# Substitutions in an antibody Fv against protoporphyrinogen oxidase

The target is protoporphyrinogen oxidase from Gammaproteobacteria.

Target sequence: MKTLILFSTRDGQTREIASYLASELKELGIQTDVANVHRIEEPQWENYDRVVIGASIRYGHYHSAFQEFVKKHATRLNSMPSAFYSVNLVARKPEKRTPQTNSYARKFLMNSQWRPDRCAVIAGALALPTLSLV

Starting Fv, with heavy (HC) and light (LC) chains each numbered sequentially: VH: QVQLVQSGAEVKKPGASVKVSCKASGYTFTIYEINWMRQAPGQGLEWMGWIEPVFRNTKYADKFQGRVTFTLDTSISTAYMELSRLRSDDTAVYYCARDGPGDEKGAYWGQGTLVTVSS VL: DVVMTQSPLSLPVTLGQPASISCRSSQSLLDSDGLTFLHWYLQKPGQSPQLLIYKVSNRASGVPDRFSGSGSGTDFTLKISRVEAEDVGVYYCMQYLDTTATFGQGTKLEIK

Predicted structure:
């Protein structure tokens, strides 16, 4: 069983979470590769049983290159067990009663053609939930 | 502790090739890209490119495209930079570097490898 | 390619006095998501470069708070509030807007 963890980050927290997930999976006897989505053109999808994708969101938007990656690979991502985690930075700008970060992740996924089996939202440096994969 | 330890100094003739190694320790080698830089004597820093270690994607600065090749041996956590068709103006100290977990570009640097190209 | 231009190229300073180094890019370093990938490095004599400031104003681990970075768009500044003897060396700015990087020419800081 081999898992691919892809990350898109602006501040490094998404990479840190990917590294944490890889170490937890290794303790469970699961082989993992962790790759920066901004450094790859085409993953070798056939080498993996499942995929986890993490992305950071700022000002209600994910990195445009990340969105293009998901659009390009949605069919392949939908053909295998997959999970998404969204990392939200605590913004300094005042906002009154903004939607939960769940709603940003949900809107992105609804507008994309990717339908992951699981979705998690992680608050920046405040807490890291224990994630379970599909 | 993250460490990048590079191979020793080399003396080459024009037209030859050089291969500089960068051995990483203190982290899982495949999680971070390796960047390569160089610095000619008395000159500034120059970025050469990077390699990502999972799928071997590379980016080379335009100046070096066609002469530089980045490779890895993940079994020994080592990155390599090979520069071919050496010229006297390729005399420089060559560095490998890794980014920090918070996207701190070039947080960890190797000690440098002097490559001297002379007839 | 994005060209990075530093000034001054040589900066003699009296111990305990402030120092300021300017870095200008040939195009805006603000990405489409509002982030700016401008970094500062110090190379002390005989050493490898070390990261001082990343993403304009964030100090790297172990960097004293007398170092600060500021700026936006195309104009950036590194400030040292009080120069100490250990601050001698060459300072570089570097941009990393996309998947490529370029360095400024360097600013050599010396004690008068």

All structures and binding effects described here are computed, not measured.

## 1. HC E52Q and HC D103P

HC E52Q with HC D103P is predicted to destabilize the complex. The glutamine lies against target R39 and I40 as the glutamate did, but lacks a charge to complement the arginine. The proline gives up a faint contact with the target's R10–G12 loop, and HC N57 leaves I40. Losing either acid near an arginine could explain the result.

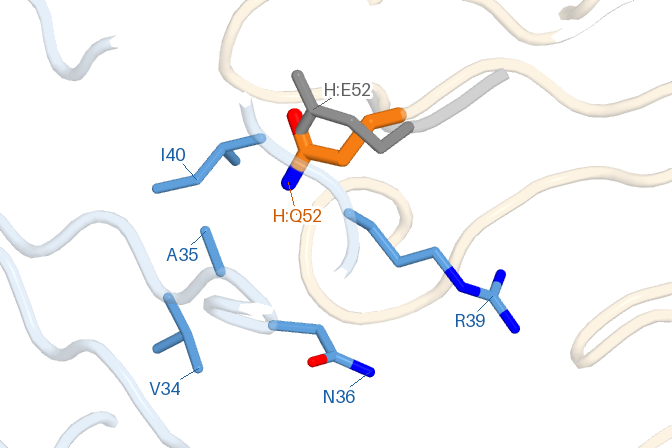
HC E52Q near target R39 and I40, with the old side chain gray, the new one orange and target residues blue. Throughout, dashed lines are the polar contacts of just the one model drawn; the text follows the consensus of the predictions, so the two can differ.

## 2. HC D103H and LC K55Y

HC D103H and LC K55Y give a predicted loss relative to the starting design. The histidine only grazes target D11 and G12, while the tyrosine keeps the lysine's hydrogen bond to the R10 backbone. The contacts explain little, although an acid near R10 is again removed.

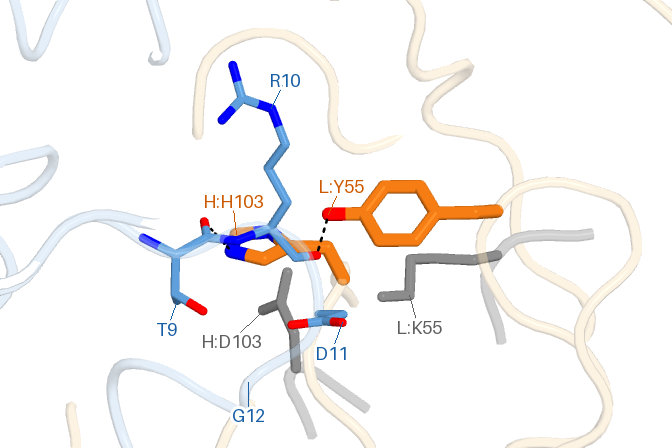
HC D103H and LC K55Y beside target R10, D11 and G12.

## 3. HC K105R, LC S32Y and LC L35I

For HC K105R, LC S32Y and LC L35I, the predicted effect is neutral, so the starting design stays. HC R105 keeps a positive charge near target R39, and LC I35 rests on R10 and R58 as the leucine did. LC Y32 exchanges a marginal contact with S64 for one with H61.

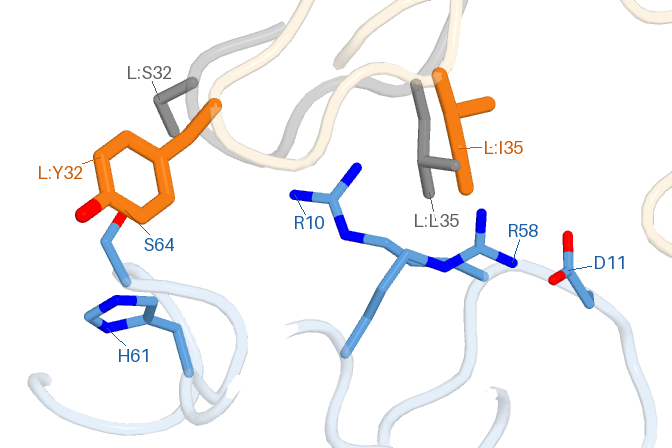
LC L35I and LC S32Y with target R10, R58, H61 and S64.

## 4. HC G102P, LC S32Y and LC F37L

The mutant carrying HC G102P, LC S32Y and LC F37L is disfavored by the calculation. LC Y32 settles against target S64, and LC D33 gains a hydrogen bond to H63. However, HC P102 loses the glycine's light touch on D11 and G12, as does LC L37 the phenylalanine's on R10. Proline may restrict a loop that needs flexibility, though its effect is not isolated.

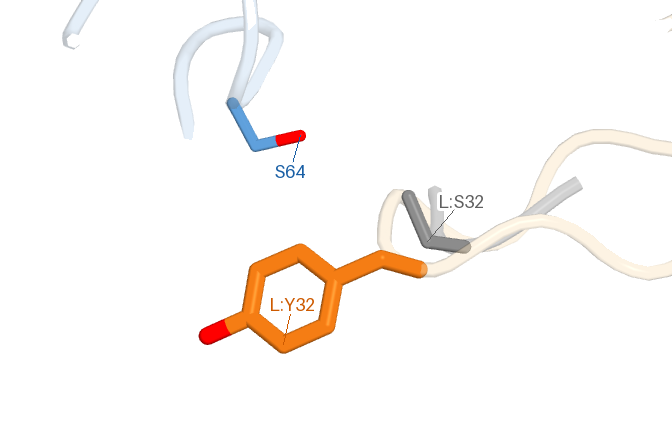
LC S32Y beside target S64.

## 5. HC K105R, LC S32Y and LC F37L

Combining HC K105R, LC S32Y and LC F37L brings a large predicted gain, making this the best design so far. LC Y32 again meets target S64, and HC R105 remains near R39. Unchanged residues in CDR-H3 now engage: the HC P101 backbone hydrogen-bonds to R15, and HC D103 pairs backbone to backbone with R10, which loses its bond to LC K55.

Each substitution has already appeared in a mutant that brought no gain. The benefit therefore seems to depend on the combination, perhaps through better seating of CDR-H3.

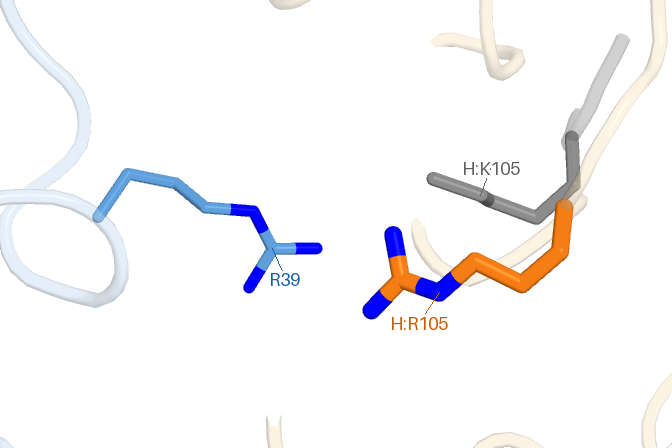
HC K105R beside target R39.

## 6. LC L35I and LC A60F

Adding LC L35I and LC A60F to mutant 5 is predicted to stabilize the complex, and both are carried forward. The branched isoleucine keeps the contact with target R10 and also reaches Y59, while LC D33 gains contact with S64. LC position 60 has no lasting target contact before or after. Closer CDR-L1 packing is a plausible cause, but the two substitutions are not separated.

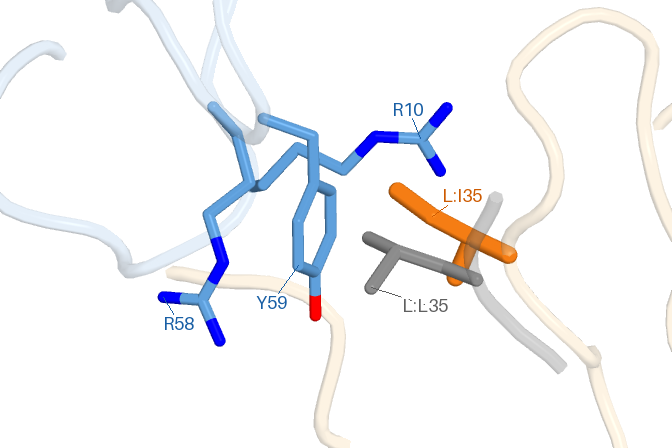
LC L35I among target R10, R58 and Y59.

## 7. HC P101W, HC G102N and LC D33Y

With HC P101W, HC G102N and LC D33Y, the Fv is far less likely to bind than mutant 6, by the model. HC W101 still meets target G12 but loses the backbone hydrogen bond to R15. LC Y33 spreads over S56, R58, Y62 and H63, surrendering the aspartate's salt bridge to R10 and hydrogen bonds to S64. HC N102 bonds to the G12 backbone, but HC D103 loses its backbone pairing with R10. The new contacts apparently cannot replace the polar anchors.

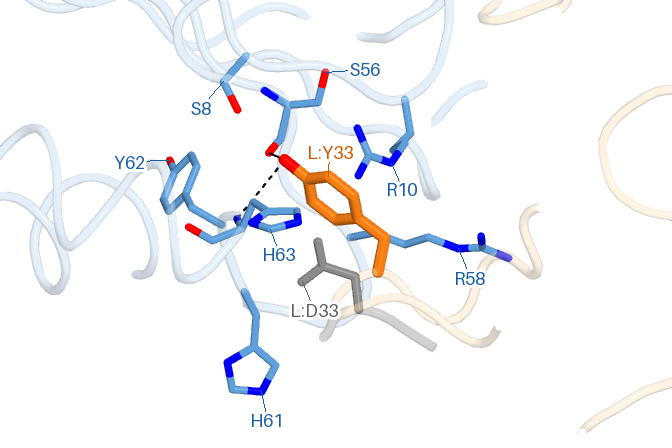
LC D33Y near target R10, S56, R58 and H63, with the old binder laid onto the new pose.

## 8. HC I31W, LC D31Q and LC D33H

The predicted effect of HC I31W, LC D31Q and LC D33H is strongly negative. The tryptophan preserves the backbone hydrogen bond to target R15 and extends to A22. Both light-chain substitutions remove salt bridges to R10, leaving LC Q31 without a steady partner and LC H33 against H61 alone. HC D103 loses its bridge too, so the likeliest cause is the dismantling of the acidic cluster around R10.

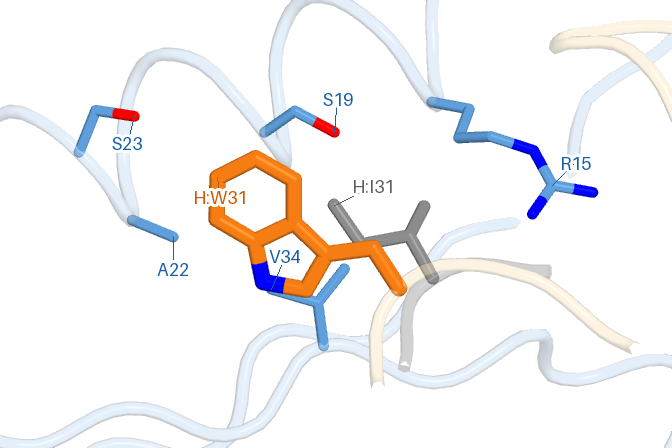
HC I31W against target R15, S19, A22 and V34.

## 9. HC E52Q, HC D103V and HC R105D

HC E52Q, HC D103V and HC R105D are together strongly disfavored by the calculation. HC Q52 stays against target R39 and I40. HC V103 touches T9 and R10 but has neither the aspartate's salt bridge nor its backbone bond. HC D105 removes the like charge near R39 without finding a partner. HC E33 does gain a salt bridge to R39, but the losses at R10, and of the bond from HC I31 to R15, appear to matter more.

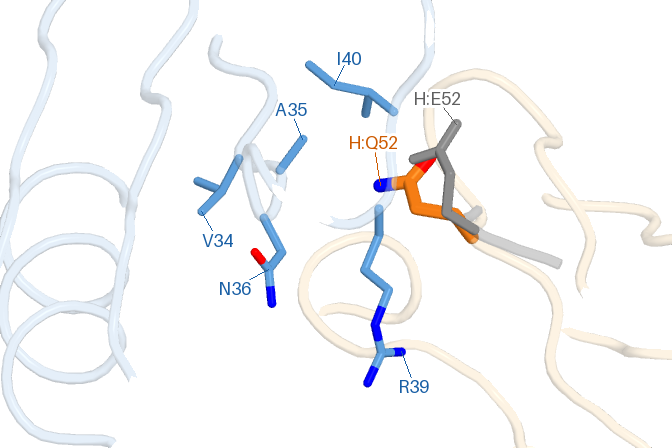
HC E52Q beside target N36, R39 and I40.

## 10. HC E33N, HC F55L and HC R105W

Introducing HC E33N, HC F55L and HC R105W produces a large predicted loss. The mutant cannot be placed reliably on the target, so its contacts are unknown. In the best design so far, HC E33 and HC R105 lie near target R39, and HC F55 fills a largely hydrophobic patch formed by L4, A35, I40, P43, Q44 and Y48. Leucine may cover that patch less well than an aromatic ring.

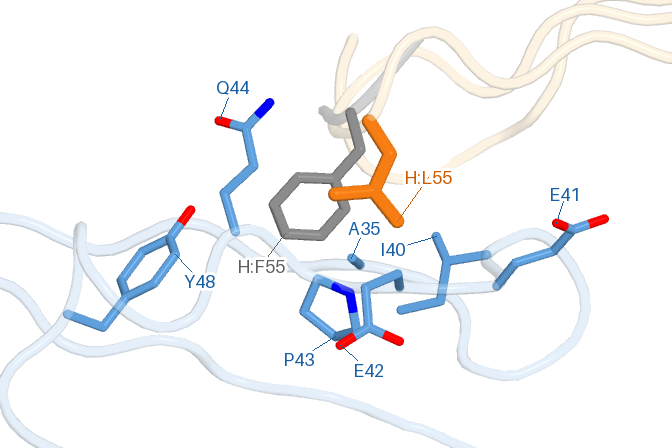
HC F55L near target A35, I40, P43 and Y48, with the mutant laid onto the earlier design's pose.

## 11. HC F55K, HC D103T and LC D33Y

HC F55K, HC D103T and LC D33Y are predicted to destabilize the complex greatly. No dependable bound arrangement emerges, leaving only the old contacts as a guide. Lysine would bring a charge into the hydrophobic patch, while the other substitutions remove carboxylates that pair with target R10.

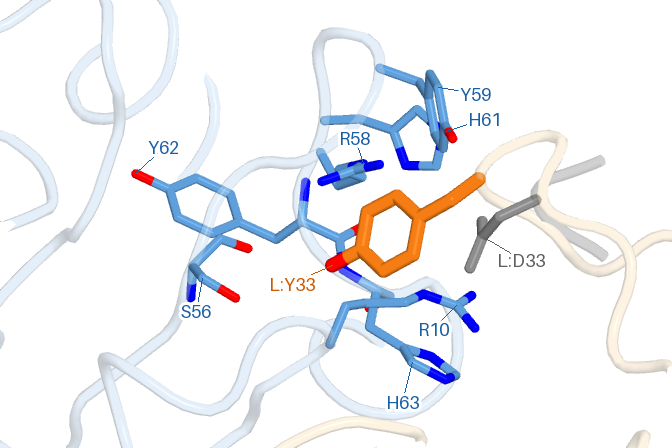
LC D33Y near target R10, R58 and H61, with the mutant superimposed on the earlier design's pose.

## 12. HC D103V, LC D31Q and LC T99S

HC D103V, LC D31Q and LC T99S make binding much less likely, by the model. The valine still touches target R10, but the salt bridges from both replaced aspartates disappear, along with the backbone pairing. The smaller serine only brushes R39, where threonine sat closely, and LC D33 lets go of S64. As in mutant 8, the loss of negative charge around R10 is a likely cause.

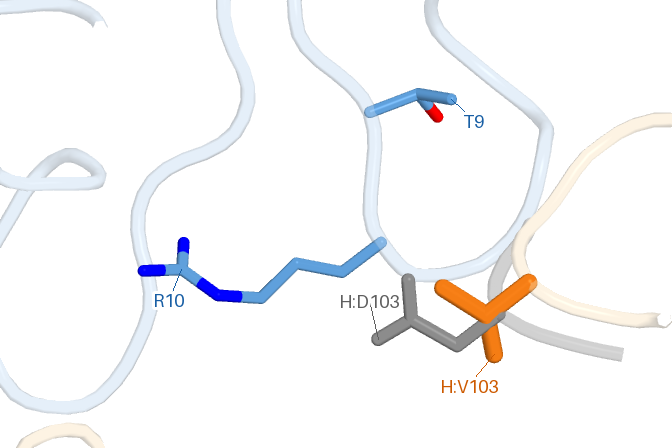
HC D103V beside target T9 and R10.

## 13. HC F55I, HC N57W and HC P101Q

For HC F55I, HC N57W and HC P101Q, the predicted loss is large. The modelled placement is too uncertain to give new contacts. Isoleucine removes the ring from the hydrophobic patch, tryptophan may crowd target I40 where asparagine fitted, and glutamine may loosen the loop that meets G12 and R15. Any of these could contribute.

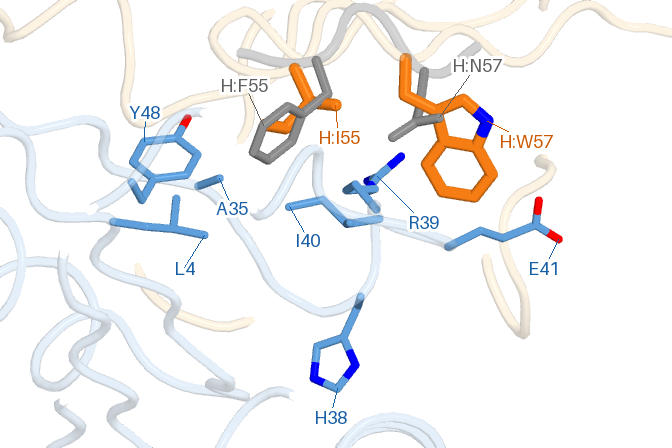
HC F55I and HC N57W with target L4, A35, I40 and Y48.

## 14. HC Y32Q and LC D33F

The pair HC Y32Q and LC D33F is heavily disfavored by the calculation. The glutamine hydrogen-bonds to target R15, on which the tyrosine rested, but neighboring HC I31 loses its hold on R15 and S19. LC F33 lies across R10, S56, I57, R58, Y62 and H63, yet cannot reproduce the aspartate's salt bridge or hydrogen bonds. Broad contact again seems a poor substitute for matched charge.

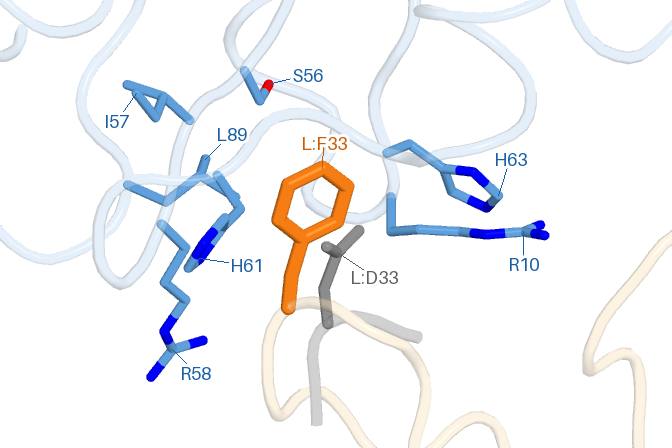
LC D33F near target R10, I57, R58 and H63, with the old binder laid onto the new pose.

## 15. HC V54L, LC D33Q and LC I35W

HC V54L, LC D33Q and LC I35W have a negative predicted effect. HC L54 keeps the valine's contacts with target D33 and A35, although HC F55 loses A35. LC W35 exchanges Y59 for R58. LC Q33 gives up the salt bridge and the S64 contacts, but hydrogen-bonds to R10 and the backbones of S56 and H61. This polar compensation may explain why the loss is smaller than in the other mutants that replace LC D33.

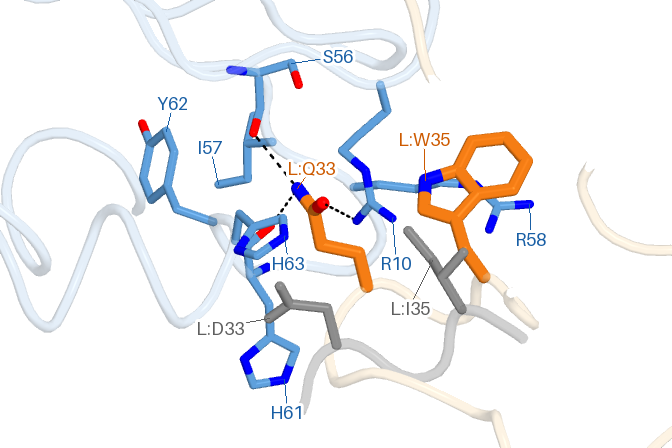
LC D33Q and LC I35W near target R10, S56, R58 and H61, with the old binder laid onto the new pose.

## What the target wants from a binder

The best design overall is mutant 6, which carries HC K105R, LC S32Y, LC L35I, LC F37L and LC A60F and shows a large predicted gain over the start.

Final sequence: VH: QVQLVQSGAEVKKPGASVKVSCKASGYTFTIYEINWMRQAPGQGLEWMGWIEPVFRNTKYADKFQGRVTFTLDTSISTAYMELSRLRSDDTAVYYCARDGPGDERGAYWGQGTLVTVSS VL: DVVMTQSPLSLPVTLGQPASISCRSSQSLLDYDGITLLHWYLQKPGQSPQLLIYKVSNRFSGVPDRFSGSGSGTDFTLKISRVEAEDVGVYYCMQYLDTTATFGQGTKLEIK

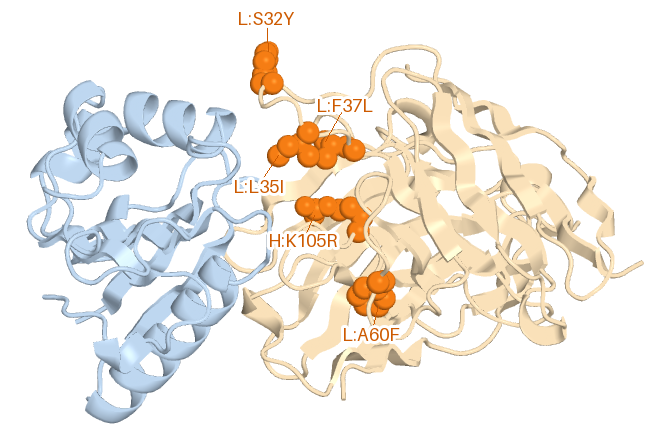
The final complex, with the target pale blue, the binder pale orange and side chains that differ from the start as orange spheres.

The predictions favor an acidic cluster around target R10, supplied by HC D103, LC D31 and LC D33, the last also hydrogen-bonding to S64. Beside it, they favor aromatic LC Y32 against S64 and branched LC I35 against R10 and Y59, in a design that also has LC L37 and HC R105. The backbones of HC I31 and HC P101 hold R15. Target R39 is surrounded by the acids HC E33, HC E52 and HC D99, the rings of HC W50 and LC Y96, and LC T99. Aromatic HC F55 covers the hydrophobic patch around I40 and Y48.

The predictions disfavor mutants that neutralize the acids around R10, even when a larger side chain touches more of the target. They also disfavor those that replace the HC F55 ring with an aliphatic or charged side chain, remove HC P101, or put proline at HC position 102 or 103. Because every mutant combines substitutions, these preferences are inferences, firmest where the same pattern recurs.